Antibody variants against a bacterial rhodanese-like domain protein

The starting design is an antibody Fv modelled against helices and loops of a bacterial rhodanese-like domain protein. All structures and binding changes here are computed, and none has been checked by experiment.

Target sequence: MKTIDLAALRAALASSGAAMLLEALPERYFREGHLPGAVHFPHDNVAARAAAVLPDRRARIVVYCASDTCKNSHQAAEELVRLGYEDVAVFVGGKKEWLAAGLPLETEVR

Starting design: VH: QVQLVQSGAEVKKPGASVKVSCKASGYTFTHQDDNWVRQAPRQGLEWMGMIIDFIDTPRYAQKFKDRVTMTRDTSTSTVYMELSSLRSEDTAVYYCAREPPIYSSEGGDRYWGQGTLVTVSS VL: DIVMTQTPLSLSVTPGQPASISCRSSESLLSSNGKSELYWYLHKPGQPPQLLIYLASNRASGVPDRFSGSGSGTDFTLKISRVEAEDVGVYYCMQGKQILLTFGGGTKVEIK

Here is the predicted structure of the unmutated complex.
Amino acid sequence: MKTIDLAALRAALASSGAAMLLEALPERYFREGHLPGAVHFPHDNVAARAAAVLPDRRARIVVYCASDTCKNSHQAAEELVRLGYEDVAVFVGGKKEWLAAGLPLETEVR
Amino acid sequence: QVQLVQSGAEVKKPGASVKVSCKASGYTFTHQDDNWVRQAPRQGLEWMGMIIDFIDTPRYAQKFKDRVTMTRDTSTSTVYMELSSLRSEDTAVYYCAREPPIYSSEGGDRYWGQGTLVTVSS
Amino acid sequence: DIVMTQTPLSLSVTPGQPASISCRSSESLLSSNGKSELYWYLHKPGQPPQLLIYLASNRASGVPDRFSGSGSGTDFTLKISRVEAEDVGVYYCMQGKQILLTFGGGTKVEIK
Repeated sequence: MKTIDLAALRAALASSGAAMLLEALPERYFREGHLPGAVHFPHDNVAARAAAVLPDRRARIVVYCASDTCKNSHQAAEELVRLGYEDVAVFVGGKKEWLAAGLPLETEVR
Repeated sequence: QVQLVQSGAEVKKPGASVKVSCKASGYTFTHQDDNWVRQAPRQGLEWMGMIIDFIDTPRYAQKFKDRVTMTRDTSTSTVYMELSSLRSEDTAVYYCAREPPIYSSEGGDRYWGQGTLVTVSS
Repeated sequence: DIVMTQTPLSLSVTPGQPASISCRSSESLLSSNGKSELYWYLHKPGQPPQLLIYLASNRASGVPDRFSGSGSGTDFTLKISRVEAEDVGVYYCMQGKQILLTFGGGTKVEIK
């Protein structure tokens, strides 16, 4: 599984045609705080939601969850690859690494 | 398998404090969400609060928030729940519970401690 | 806080007969992904709580298929198709929609 570090993630989110950022956690954790611009995308609902949330199979996709011990993001990313998404990476450090770097979370839910 | 081992039973007087420990042992230490739940004879199961892996501040149930403190020592794989200003109604079995590395969809994989009886007698 | 209300408070069941337990939440437990954040636990004396059902209808690992969960939103049901002696204990629903988790009041199941 392709991975992305914090510096590369921040660069990807800042670029034009920014990456799709997906949080693979239960909604209660997404509501407590998520990376800015993240879409709630739980690992156990990928096949049902992928076409609506990710209409472009070539889009750059980054999936994360809680921390480097969280497997949800790897499972969601593997399912996306199986479904034919071409550019999927995992931000392994998750919310924990993001917060440890002093970066803010959002709490808005849509 | 991950095993959670709690400290032994305690007898306390009203007004005292108790600190219950919960130590993870087994295959892999992970930074996980740790819950505390108690069962009092007349009140059933009550969720007391949790330490969330990626948040520095624990989240507490409103009923307990002025009297409970939950802490974690990652160097010893141990979490603690301290309850102060004990009353007789705090007599209960206290359980720690740890979320597995995969949240919610593997809910049957939640790991539980054996329970710690705290008796508060006047 | 989300209030969870269980009925009945107790059941006395002839061995081999079905049992049904209801749980109602004060708010919808439906999440944005279309699943309800409702869990069923069995608590037997001297043992930790055991998860039976997650997300309203999914059996946890190792749970016999005589246990089934149903419902969505605010109204949920746990059914035991044929009660066995090992099923005795107190059953709890729990909501996981919020970090502030709450349990129902419990339903004691006994064998007649």

Numbering runs sequentially along each chain. Heavy-chain I52, F54 and Y103 and light-chain I99 gather around target Y29. Heavy-chain D53 and R59 form salt bridges with target K96 and E32 respectively, while light-chain E37 pairs with target R28. The first light-chain loop lies along target E27, H40 and P42.

1. Problem: What follows from heavy-chain D to Q at position 53 with light-chain I to D at position 99? Solution: Predicted binding is greatly reduced, so the start remains the working design. Heavy-chain D53 had bonded to target S67 and K96, and light-chain I99 had rested against target R28, Y29 and E32. The variant cannot be placed reliably, but losing a salt bridge and putting an acid near target E32 are plausible costs.

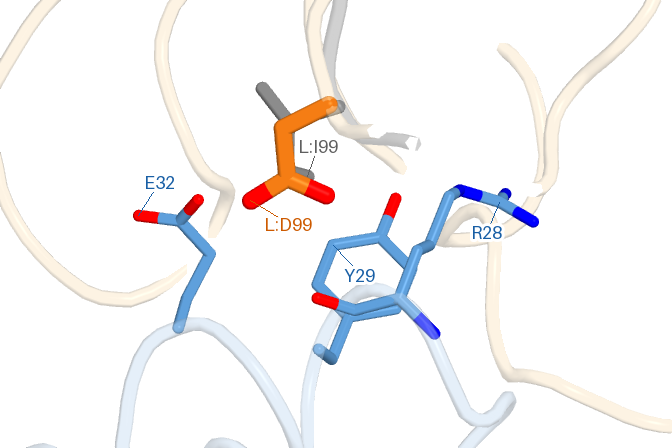
Light-chain I (gray) to D (orange) at position 99, overlaid on the earlier pose, with target R28, Y29 and E32 in blue. The close-ups each come from a single predicted structure, whose polar contacts are dashed; the text goes by what most predictions agree on, which may be fewer bonds.

2. Problem: How does heavy-chain Y to D at position 103 fare with light-chain S to A at position 31? Solution: Predicted binding is essentially unchanged, and neither edit is kept. The tyrosine's broad contact, including target L25, P26 and Y29, disappears, and the alanine only grazes target E27. The pose shifts and heavy-chain I102 takes up target L25, Y29 and N72, which may compensate.

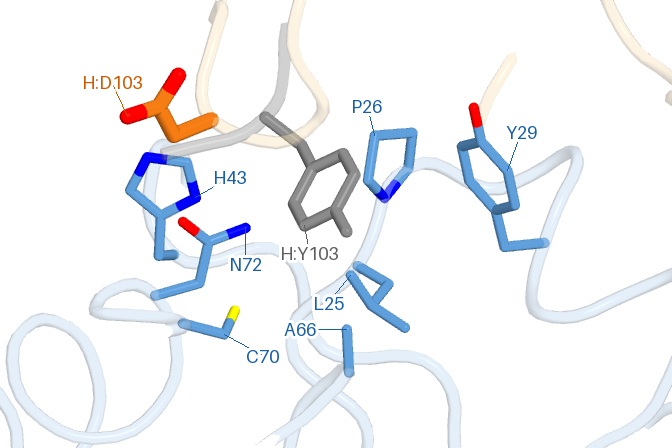
Heavy-chain Y to D at position 103, with target L25, P26, Y29, H43 and N72.

3. Problem: What happens with light-chain L to D at position 55 and I to R at position 99? Solution: The variant ranks lower and is dropped. Light-chain position 55 has no lasting target contact either way. The arginine adds a salt bridge to target E32, but heavy-chain contacts with target S67, L99 and H43 vanish, perhaps outweighing it.

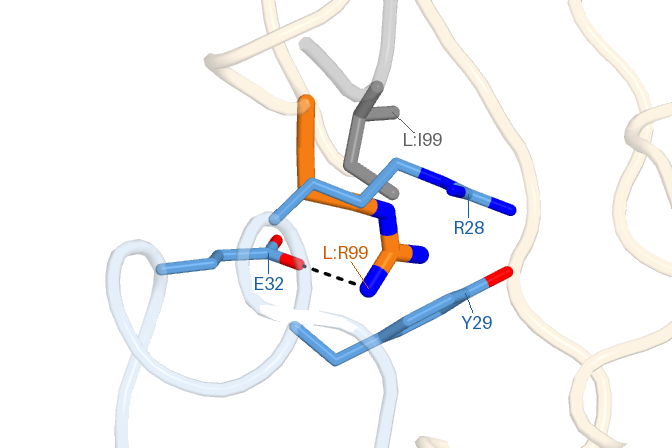
Light-chain I to R at position 99, with target R28, Y29 and E32.

4. Problem: Where does heavy-chain T to S at position 30, with light-chain S to Y at position 32, rank? Solution: It scores about level with the working design, which stays. The smaller heavy-chain residue lets go of target T69. The tyrosine keeps a backbone hydrogen bond to target E27 and replaces side-chain bonds to target E27 and H40 with packing, possibly an even trade.

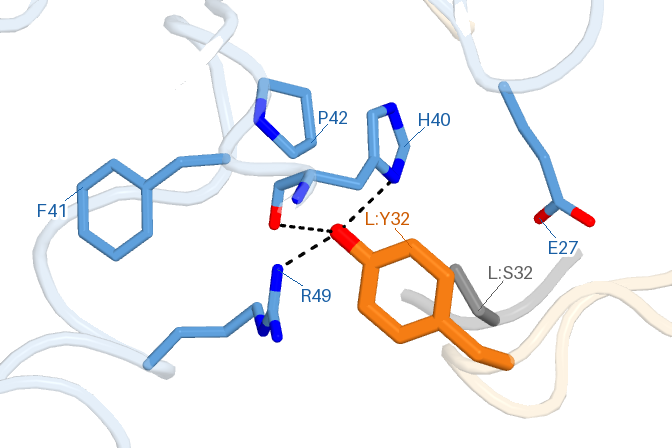
Light-chain S to Y at position 32, with target E27, H40 and P42.

5. Problem: What comes of heavy-chain Y to D at position 103 with light-chain S to T at position 32? Solution: The modelled interaction gets stronger, and both edits enter the working design. The aspartate again gives up the ring's packing, and in the shifted pose heavy-chain D33 gains a salt bridge to target R28. The threonine still bonds to target E27 and H40 and adds a backbone hydrogen bond to target N45. Comparison with round 2 suggests that the accompanying light-chain edit matters, though neither edit is tested alone.

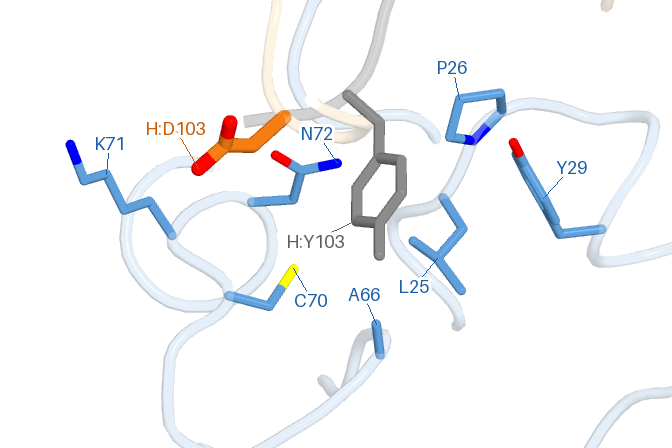
Heavy-chain Y to D at position 103, with target L25, Y29, K71 and N72.

6. Problem: What is the effect of heavy-chain I to F at position 102 with light-chain G to D at position 96? Solution: Predicted binding is improved, and both are carried forward. The phenylalanine extends the isoleucine's contact with target L25 and Y29 to P26 and A66. Where glycine only brushed target R28, the aspartate forms a salt bridge, although heavy-chain D33 loses its own. Either added packing or the new charge pair could be responsible.

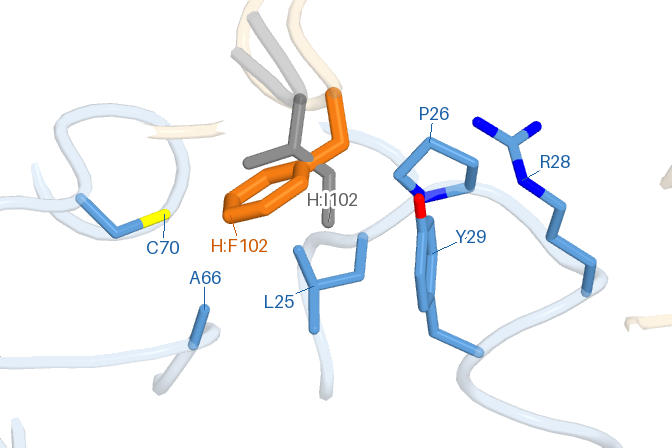
Heavy-chain I to F at position 102, with target L25, P26, Y29 and A66.

7. Problem: How do heavy-chain I to L at position 55, F to I at position 102 and D to M at position 109 fare with light-chain K to I at position 97? Solution: The variant scores above the working design and replaces it. Heavy-chain L55 settles against target L99, previously hardly reached, while heavy-chain I102 covers less than the ring did and M109 makes no persistent contact. Light-chain I97 gives up a salt bridge to target E27 but removes a positive charge beside target R31, packs against both and bonds backbone to backbone with target R28. Relief of repulsion may contribute.

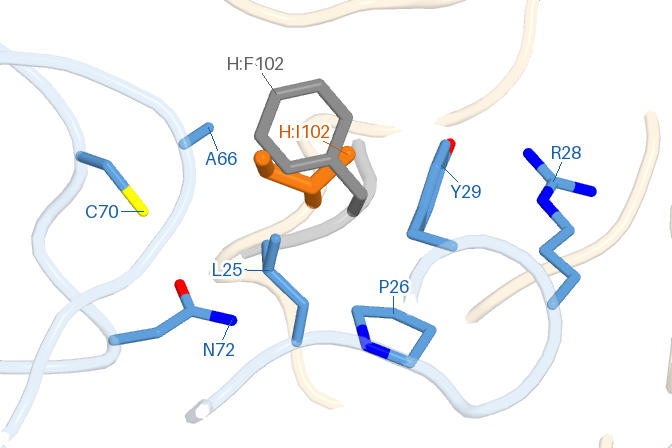
Heavy-chain F to I at position 102, with target L25, Y29 and N72.

8. Problem: What follows from heavy-chain H to S at position 31 and E to W at position 99, plus light-chain T to D at position 32 and I to Y at position 99? Solution: The modelled interaction gets much weaker, and the set is discarded. The serine loses the histidine's hydrogen bonds to target S67 and T69, and the tryptophan forfeits a salt bridge to target R28. The tyrosine still touches target E32, but the aspartate sits near negative target E27. Repulsion there may help explain why the pose shifts and light-chain N33 loses its contacts.

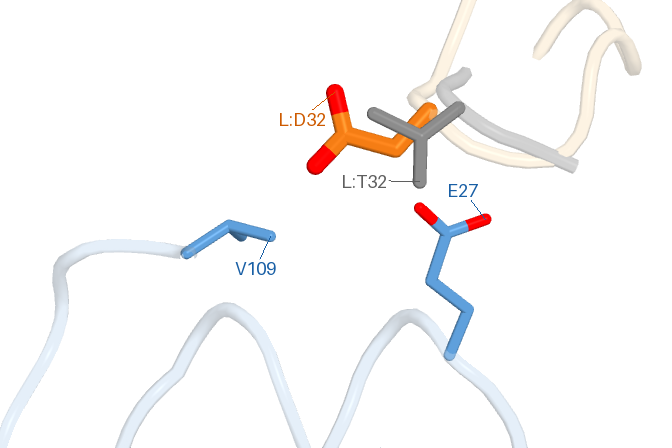
Light-chain T to D at position 32, with target E27 and V109 and the earlier binder overlaid on the new pose.

9. Problem: Where do heavy-chain I to L at position 52, R to K at position 59 and S to G at position 104, with light-chain D to N at position 96, leave the design? Solution: It ranks lower, and none is kept. The three heavy-chain positions retain similar contacts. The neutral asparagine turns the salt bridge with target R28 into a hydrogen bond, a likely cost, though not an isolated one.

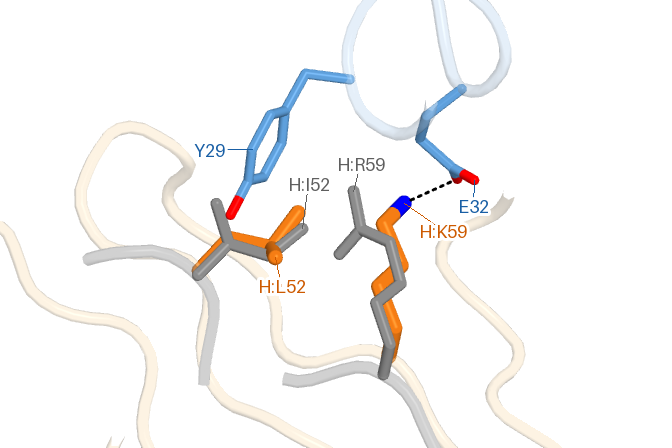
Heavy-chain R to K at position 59 and I to L at position 52, with target Y29 and E32.

10. Problem: What about heavy-chain R to K at position 59 with light-chain S to N at position 31? Solution: Predicted binding is reduced, so the working design stands. The lysine preserves the salt bridge to target E32, but the asparagine loses the serine's hydrogen bond to target E27. Its loop also loses bonds to target D44, N45 and R49, suggesting a poorer fit despite some new contacts.

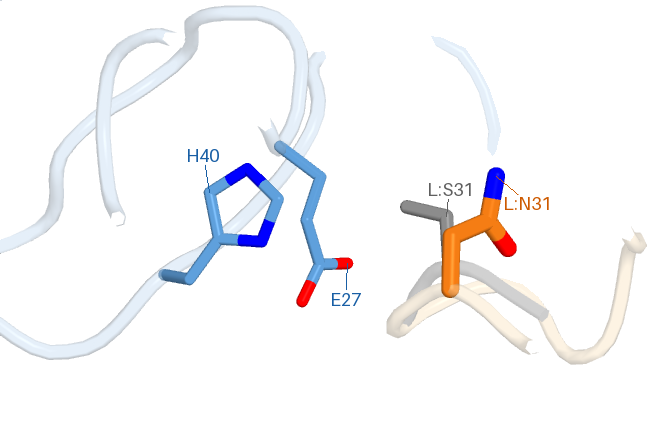
Light-chain S to N at position 31, with target E27 and H40.

11. Problem: How does heavy-chain M to Q at position 50 fare with light-chain D to I at position 96? Solution: The pair scores below the working design and is set aside. The methionine had little target contact to lose. The isoleucine lies against target R28 but cannot pair with its charge, which, as in round 9, points to a preference for aspartate.

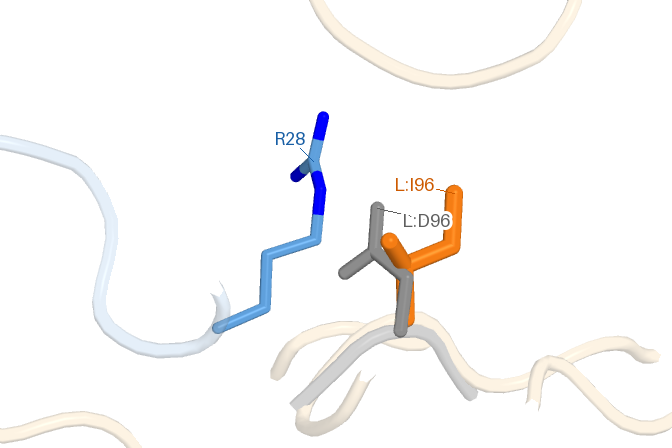
Light-chain D to I at position 96, with target R28.

12. Problem: What results from heavy-chain Q to Y at position 32, I to F at position 102 and D to E at position 103, with light-chain S to A at position 31? Solution: The modelled interaction gets weaker, and nothing is carried forward. Heavy-chain position 32 still makes no regular contact, while heavy-chain positions 102 and 103 both lose backbone hydrogen bonds to target N72. The alanine lacks the hydroxyl to bond with target E27. Unlike in round 6, phenylalanine reaches no further than isoleucine, so its value seems to depend on its neighbours.

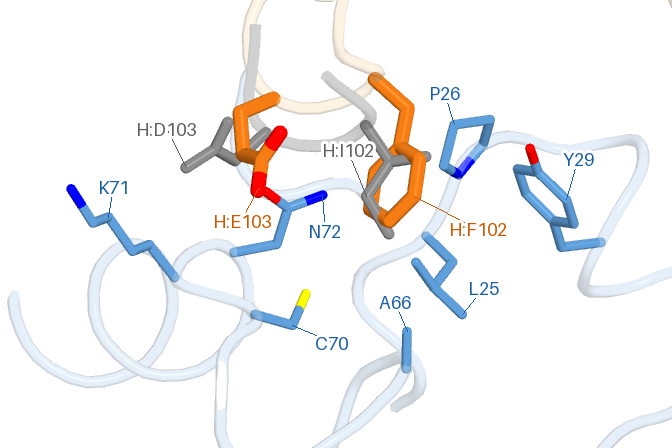
Heavy-chain I to F at position 102 and D to E at position 103, with target L25, Y29, K71 and N72.

13. Problem: What happens with heavy-chain D to I at position 33 and light-chain N to Q at position 33? Solution: The variant ranks far lower and is dropped. The isoleucine offers only packing in place of a salt bridge to target R28 and a hydrogen bond to target Y29. The longer glutamine bonds to target H40, N45 and R49 but no longer to D44. The new contacts apparently do not replace the lost polar pairings.

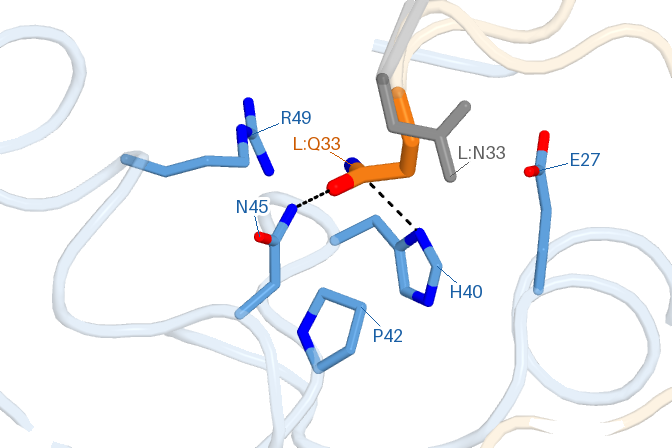
Light-chain N to Q at position 33, with target H40, P42, N45 and R49 and the earlier binder overlaid on the new pose.

14. Problem: What comes of heavy-chain H to V at position 31, M to Y at position 50 and E to K at position 99, with light-chain I to E at position 97? Solution: Predicted binding is sharply reduced, and the edits are discarded. The tyrosine gains a hydrogen bond to target E32, but the valine loses those to target S67 and T69. The lysine replaces a salt bridge with a positive charge beside target R28, and the glutamate approaches target E27, so repulsion probably contributes.

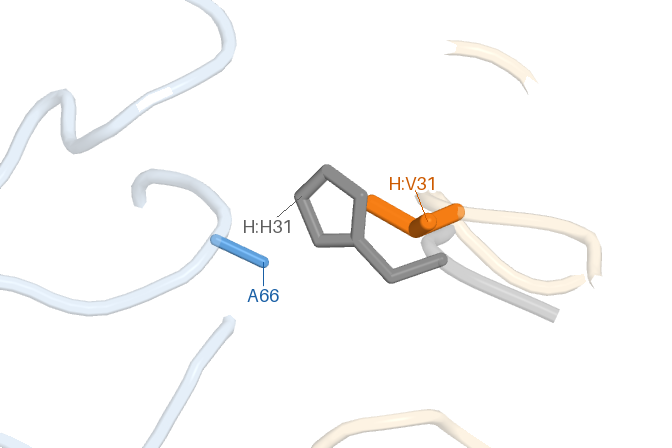
Heavy-chain H to V at position 31, with target A66 and the earlier binder overlaid on the new pose.

The best design overall comes from round 7 and ranks far higher than the start, with a confidently predicted interface. It differs from the start by heavy-chain L55, D103 and M109 and light-chain T32, D96 and I97.

Final design: VH: QVQLVQSGAEVKKPGASVKVSCKASGYTFTHQDDNWVRQAPRQGLEWMGMIIDFLDTPRYAQKFKDRVTMTRDTSTSTVYMELSSLRSEDTAVYYCAREPPIDSSEGGMRYWGQGTLVTVSS VL: DIVMTQTPLSLSVTPGQPASISCRSSESLLSTNGKSELYWYLHKPGQPPQLLIYLASNRASGVPDRFSGSGSGTDFTLKISRVEAEDVGVYYCMQDIQILLTFGGGTKVEIK

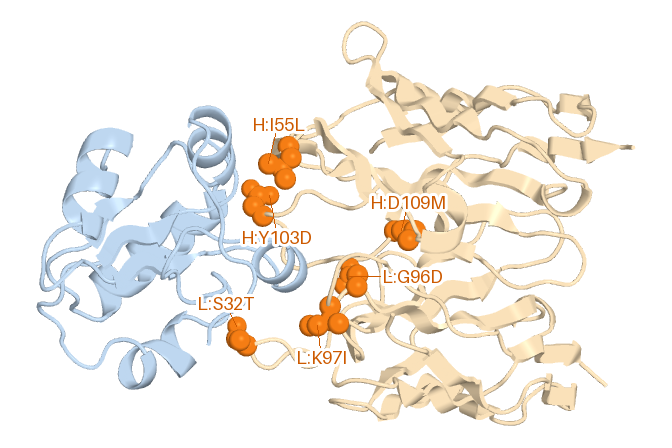
The final complex, with the target pale blue, the binder pale orange and side chains that differ from the start as orange spheres.

Because edits always come in groups, preferences at single positions are inferences. The predictions favor acids around target R28, at heavy-chain positions 33 and 99 and light-chain position 96, with heavy-chain R59 opposite target E32. They favor nonpolar side chains at heavy-chain positions 52, 54 and 102 around target Y29, at heavy-chain position 55 against target L99, and at light-chain positions 97 and 99. Compact hydrogen-bonding residues suit light-chain positions 31 to 33, while heavy-chain H31 holds target S67 and T69, and heavy-chain I102 and D103 make backbone bonds to target N72.

The predictions disfavor removing the acids around target R28, placing a positive charge beside it or a negative one beside target E27, and trading established hydrogen bonds for longer side chains at light-chain positions 31 and 33.